The site on the lysozyme inhibitor LprI N-terminal domain-containing protein from Helicobacter canis posed a mixed chemical problem: a binder had to cover aliphatic and aromatic side chains while accommodating the acidic and polar groups among them. The starting binder was a 118-residue nanobody. All structures and outcomes described here were computed predictions, untested by experiment.

Target sequence: MCIAKAGFYVLMCSLCSLRADVEFRSSWQGHYTHKAHKDYTIAIKSCANNLCTLIITKDTKDSTPKLIYQATLRLLDYTRAEVDSACDFALETHLLESSELQIPLHLAITKNTCLQEAPLQVSPHPNKKSNMWERVVVYPSFDCAKARTNNERSICTSTSLTTPLQDIVLNDIYALLLQSLPKQARKSLKASQKQWLSELMLCDGDEQCIAQGYKARIFELENLYASYL

Starting nanobody: QVKLEESGGGLVQAGGSLRLSCAASGSLFLLKSMGWFRQAPGKEREFVADIGVFSGKTYYADSVKGRFTIYRDNYKNTVYLQMNSLKPEDTAVYYCNAVFRISQIQYWGQGTQVTVSS

In silico complex, binder last:
């Protein structure tokens, strides 16, 4: 029954309804740098339907960063992604450190026949932190160029990864719940989410307040999911 | 409730192999890890193997190291336990286990019987 519509790498079958709605973006969206190649940046952004824009740039001393590569990145799961092109460029995420959210903060290049730049060659010993690209910015679930509330501005300008990670994780759990719950429970969830957002607005940009509100809500939403499935 | 469906158990001769499967209902996104425990008659349930959903790191009980391999298929929300060089001492009901990422709530399957004859 499954028909492959997304090209050679994605085959859908009757089991696809169990997997097709999963969002992997929280493990990927962001801005990555490497200590040995500090002038290079890997950015993964604008993720939707597990397709992202991959942008690789090189800083220059006196001008706008040079564009090295731009491609559509297909997220295969929480740990693997590949470029949608004739040549091979593949990435792996790695969770090397324990964290409350259990979200990967490191990236390894696992295949590359697309690019010749020495810093972008396949990562040696990809389980070793020093050989990986580090996630130094997390893009939240919303477009920071369109941030309007003090909370949104605070998340977008945060010097830590905490609130942007919380935002993307919370919204991915919320989306998963909307896909998983029966109609009446979905209506209740939407109403409670609206109420929660109104209450969060009282933080008025205070990052500690925002982080605490996100932490509590993420816990509530995960428990809701656990109780239904 | 999270539903975990085990399959692949059965009767096998010592030295043989079996592969257990555990399919999770819903997304693995909310899980920290999935794994296997086993319980022989009259004994406490004991850890066998575990795999991190986001890390991919594997952990094994000493009694099964080198013989059992745990791996995952994220597209199918399924974790597998490849059991090689089976011994009569491996006879037990094998339970799939999943641990939620934030709350650490654990969920258990109903179990699948593995019987190893000499």
């Amino acid at each position: 029954m499954c028909i492959a519509k997304a090209g050679f790498y994605v085959l859908m079958c009757s089991l696809c309804s169990l997997r097709a709605d999963v969002e992997f973006r929280s493990s990927w969206q962001g801005h990555y740098t490497h200590k040995a190649h500090k002038d290079y940046t890997i950015a993964i952004k604008s993720c939707a339907n597990n397709l992202c824009t991959l942008i690789i740039t090189k800083d220059t001393k006196d001008s706008t960063p040079k564009l090295i590569y731009q491609a559509t990145l297909r997220l295969l799961d929480y740990t693997r992604a590949e470029v949608d092109s004739a040549c091979d460029f593949a990435l792996e995420t790695h969770l090397l450190e324990s964290s409350e959210l259990q979200i990967p903060l490191h990236l390894a290049i696992t295949k590359n026949t697309c690019l010749q730049e020495a810093p972008l060659q396949v990562s040696p010993h990809p389980n070793k932190k020093s050989n990986m690209w580090e996630r130094v910015v997390v893009y939240p679930s919303f477009d920071c160029a369109k941030a309007r509330t003090n909370n949104e501005r605070s998340i977008c300008t945060s010097t830590s990864l905490t609130t942007p990670l919380q935002d993307i994780v919370l919204n991915d759990i919320y989306a998963l719940l909307l896909q998983s719950l029966p109609k009446q429970a979905r209506k209740s969830l939407k109403a409670s989410q609206k109420q929660w957002l109104s209450e969060l607005m009282l933080c008025d940009g205070d990052e500690q307040c925002i982080a605490q509100g996100y932490k509590a809500r993420i816990f509530e939403l995960e428990n809701l999911y656990a109780s239904y499935l | 409730q999270v539903k975990l469906e085990e399959s692949g158990g059965g009767l096998v001769q010592a030295g043989g192999s079996l592969r257990l499967s555990c399919a999770a209902s819903g997304s693995l996104f909310l899980l920290k890890s999935m794994g296997w425990f086993r319980q022989a008659p009259g004994k406490e349930r004991e850890f066998v193997a575990d795999i991190g959903v986001f890390s991919g790191k594997t952990y094994y009980a000493d009694s099964v190291k080198g013989r059992f391999t745990i791996y995952r298929d994220n597209y199918k929300n399924t974790v597998y336990l490849q059991m090689n060089s089976l011994k009569p001492e491996d006879t037990a009901v094998y339970y799939c286990n999943a641990v939620f990422r934030i709350s650490q709530i654990q969920y258990w399957g109903q179990g699948t019987q593995v019987t190893v004859s000499s």

Residues were numbered sequentially along each chain, without an antibody numbering scheme. Each round modified the best design so far, the template, and was compared with it.

Round 1 combined K32V in CDR1 with F100H and R101Y in CDR3, and the predicted change in binding was a large decrease. In the template, binder K32 packed against target Q102, binder F100 against target E222, Y225 and A226, and binder R101 hydrogen-bonded to the target L101 backbone. The variant could not be placed reliably, so its contacts were unknown and no single substitution could be blamed.

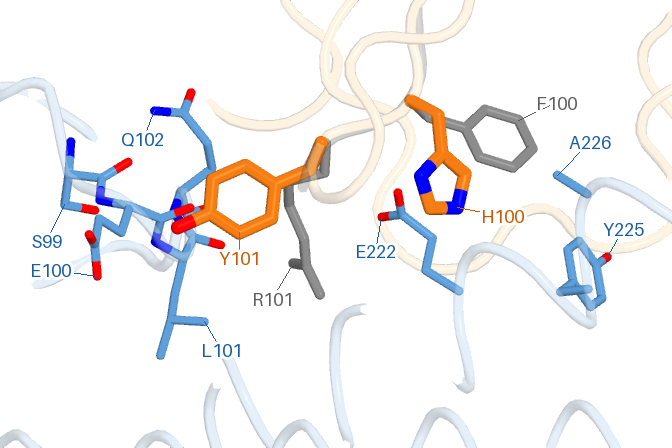
R101Y and F100H overlaid on the template pose near target L101, Q102, E222, Y225 and A226, with old side chains gray, new ones orange and target residues blue. The close-ups each come from a single predicted structure, whose polar contacts are dashed; the text follows the consensus of the predictions, so the two can differ.

Round 2 introduced S27T in CDR1, G56R in CDR2 and I102F in CDR3, and the predicted effect on binding was favorable. Binder T27 kept the serine's contacts with target Y78, L176 and Y225. Where glycine had made no steady contact, binder R56 formed a salt bridge with target E92 and hydrogen bonds to T79, H94 and the T93 backbone. Binder F102 gave up target F219 but reached V169 and I173. Charge pairing and wider hydrophobic coverage were both plausible contributors, and all three substitutions entered the template.

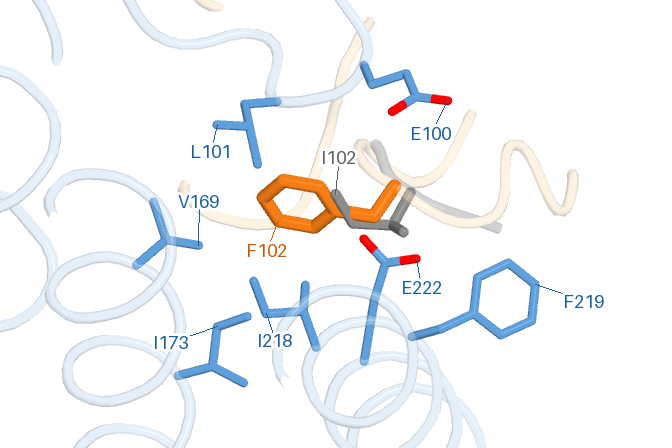
I102F among target L101, V169, I173, I218, F219 and E222.

Round 3 made L28W in CDR1, R56F in CDR2 and I105Y in CDR3, which the model indicated would weaken the interface. Binder W28 still packed on target Y78 but lost the backbone hydrogen bond to it, and binder Y105 found no steady partner. Binder F56 retained only packing on target T79, since a phenyl ring cannot replace arginine's charge or hydrogen-bond donors. That loss was a likely, though not isolated, cause.

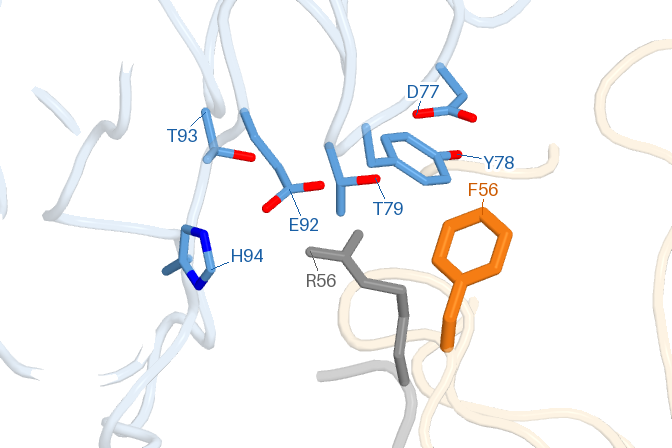
R56F beside target T79, E92, T93 and H94.

In round 4, the binder with L30F in CDR1 was expected to bind about as avidly as the template. Both side chains packed against target I173, L176, E222 and Y225, suggesting that this largely hydrophobic patch accepted either shape. Leucine was retained.

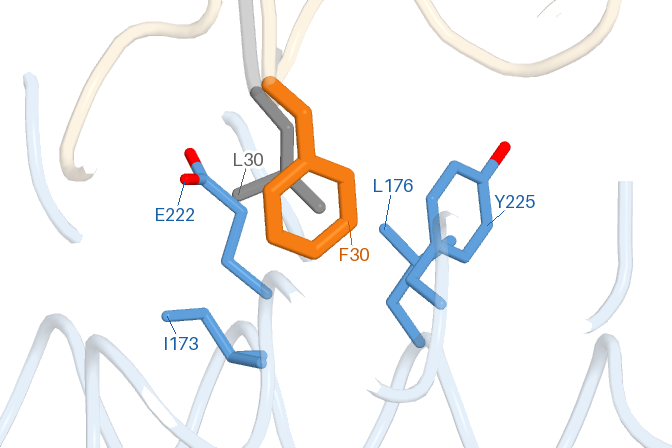
L30F with target I173, L176, E222 and Y225.

Round 5 tested I105R in CDR3, which raised predicted affinity. Both isoleucine and arginine only grazed target N223, so the contacts did not explain the gain. A charged group may simply have suited an exposed position better. R105 was carried forward.

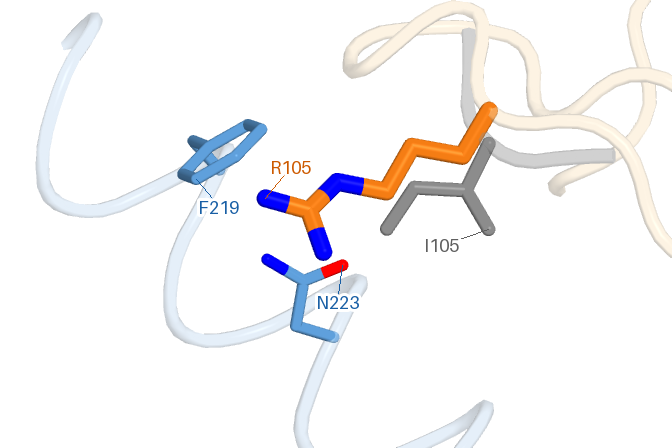
I105R near target F219 and N223.

For K32S alone, in round 6, the computed change in binding was a large decrease. Binder K32 had packed on target Q102, and the serine variant yielded no dependable pose. Together with round 1, this suggested that the lysine's length or charge mattered more than its modest contact implied.

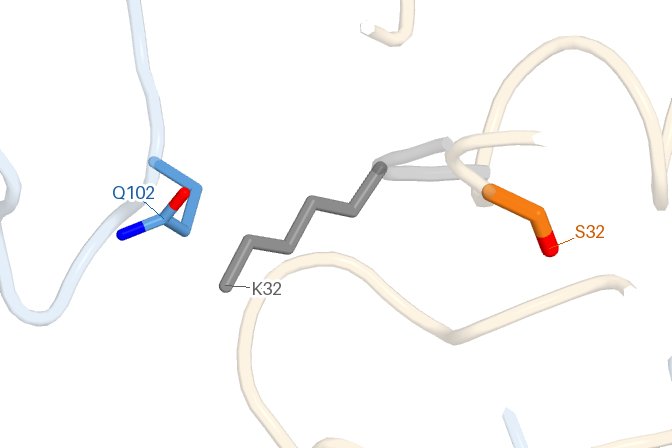
K32S overlaid on the template pose beside target Q102.

Round 7 combined L28K in CDR1, S55D in CDR2 and Y107F in CDR3, and the predicted effect was strongly detrimental. Binder K28 lost the backbone hydrogen bond to target Y78. Binder D55 placed a carboxylate against hydrophobic target L95, which serine had only brushed. Binder F107 lost the tyrosine's packing on target A226, and binder V2 also released that residue. These effects could not be separated.

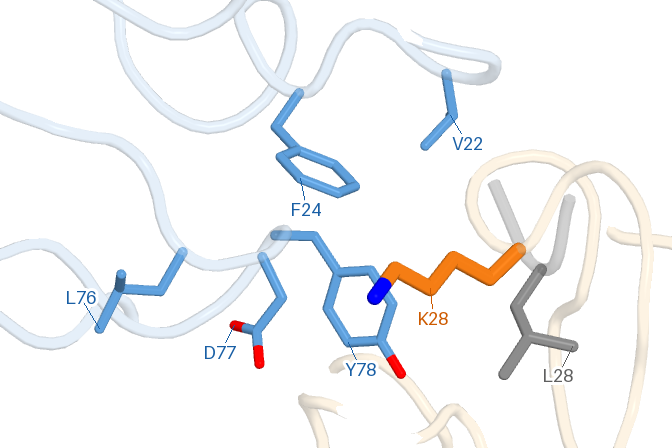
L28K near target F24, L76, D77 and Y78.

Round 8 made F54N in CDR2 with F100L and S103Q in CDR3, and the modelled interface weakened. Binder F54 had packed against target Y78, T79, L95 and P104, whereas the smaller, polar asparagine made only glancing contacts. Binder L100 kept target E222 but lost A226. Binder Q103 added hydrogen bonds to target N223 and the F219 backbone, which apparently did not offset the lost aromatic packing.

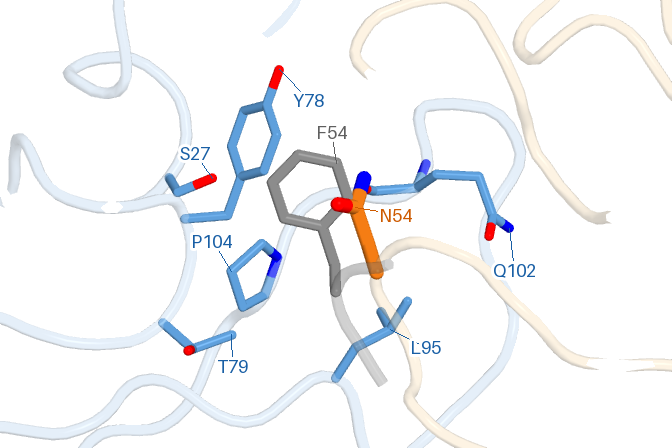
F54N with target Y78, T79, L95 and P104.

In round 9, the binder with F100I alone was expected to bind far less avidly than the template. Like leucine, isoleucine packed on target E222 without reaching A226, and binder V2 again lost its contacts with target A226. Hydrophobicity alone thus seemed insufficient, and the ring's reach and flat shape probably mattered.

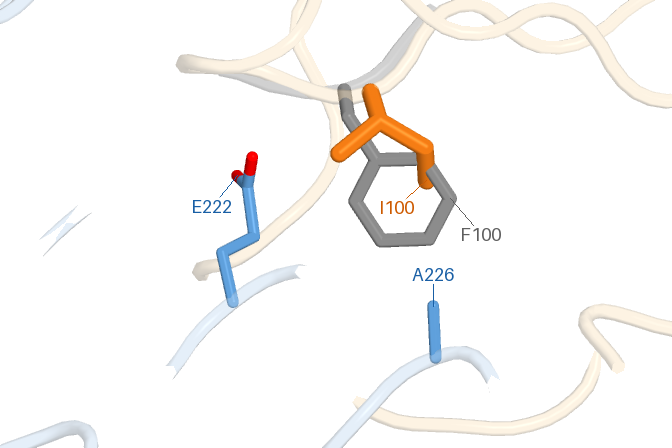
F100I beside target E222 and A226.

Round 10 tested M34I in CDR1, which increased predicted affinity. Neither side chain contacted the target steadily, and binder F102 even lost its packing on target L101, so the contacts offered no explanation. Position 34 usually faces the nanobody core, where a β-branched residue may have steadied the base of CDR1. I34 joined the template.

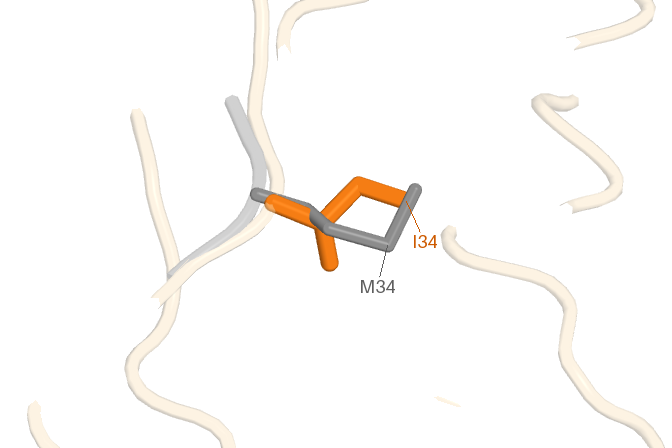
M34I, with no target residue close enough to be drawn.

For V99I in CDR3, in round 11, the predicted change in binding was negligible. Neither residue had a steady target partner, and the extra methylene appeared to be tolerated without benefit. Valine stayed.

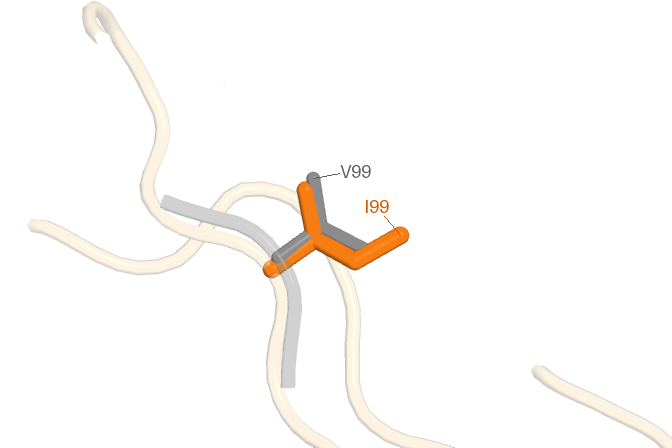
V99I, with no target residue within drawing range.

In round 12, the computed effect of L28I on binding was detrimental. Binder I28 still packed on target Y78 but, like tryptophan and lysine, lost the backbone hydrogen bond. Neighboring binder F29 took up such a bond and left target F24. Branching nearer the backbone may have shifted CDR1, consistent with a need for leucine's particular shape.

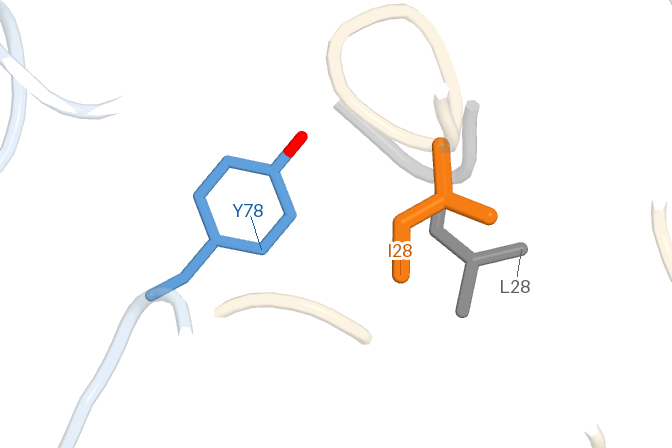
L28I beside target Y78.

Round 13 restored starting residues through T27S, I34M and R56G, which weakened the interface according to the model. Binder S27 hydrogen-bonded to target E23 in place of Y78, binder M34 remained out of contact, and binder G56 lost the whole network around target E92. The outcome agreed with rounds 2 and 10 but did not isolate the value of T27 or R56.

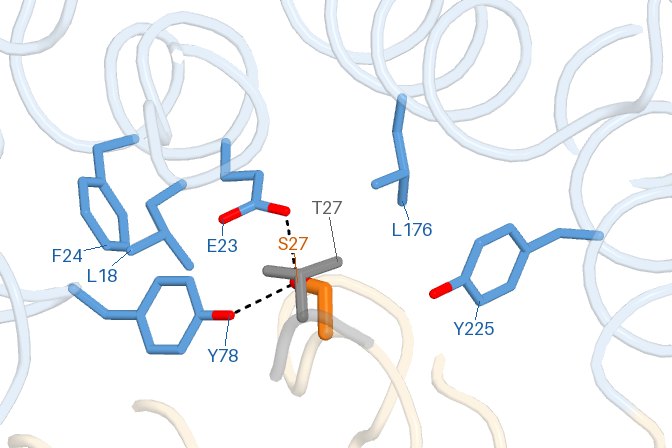
T27S among target E23, Y78, L176 and Y225.

In round 14, the binder with Y107W in CDR3 was expected to bind about as avidly as the template. The larger ring packed on target L229 instead of A226, apparently trading one nonpolar contact for another. Tyrosine was kept.

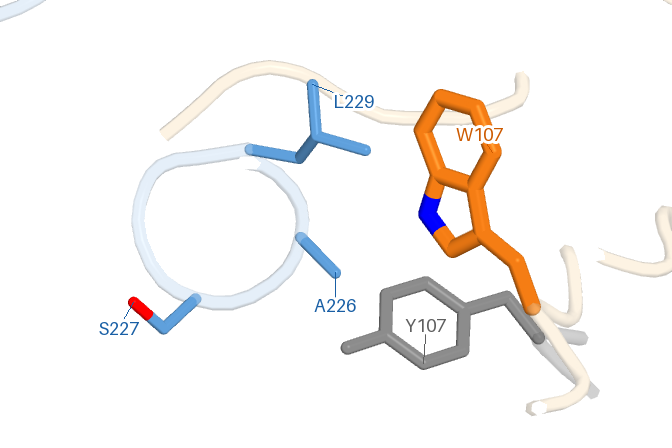
Y107W near target A226, S227 and L229.

The best design overall was the round 10 template, carrying S27T, M34I, G56R, I102F and I105R. It had a confidently modelled interface and was predicted to bind far better than the starting nanobody.

Final nanobody: QVKLEESGGGLVQAGGSLRLSCAASGTLFLLKSIGWFRQAPGKEREFVADIGVFSRKTYYADSVKGRFTIYRDNYKNTVYLQMNSLKPEDTAVYYCNAVFRFSQRQYWGQGTQVTVSS

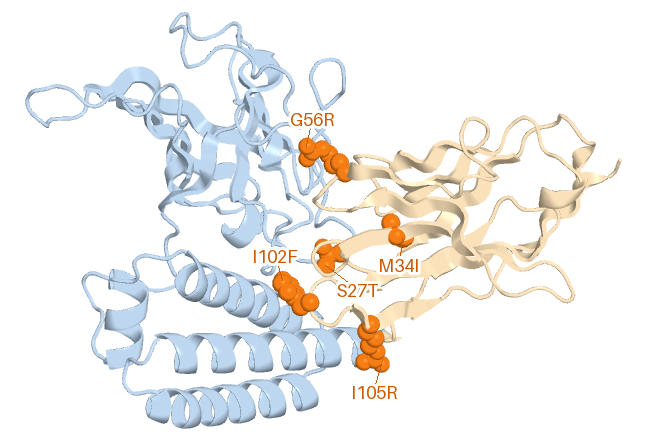
The final complex, with the target pale blue, the binder pale orange and side chains that differ from the start as orange spheres.

The predictions favored a binder that covered the target's hydrophobic patches and paired with its acidic groups. On the helices, this meant binder F100 against target E222 and A226, leucine or phenylalanine at binder position 30 against target I173, L176 and Y225, and binder F102 against target V169, I173 and I218. Binder S103 hydrogen-bonded to target E222, and tyrosine or tryptophan at binder position 107 covered the target's C-terminal end. Around target Y78, the preferred binder residues were T27, L28 and aromatic F54, with R56 pairing with target E92 nearby. The support for T27, F54, R56 and F102 came only from combined substitutions.

The predictions also favored K32, I34 and R105 in the binder, although these made little or no target contact. They argued most clearly against shortening binder K32, making F100 aliphatic or replacing L28, and more tentatively against removing the ring at 54 or the positive charge at 56.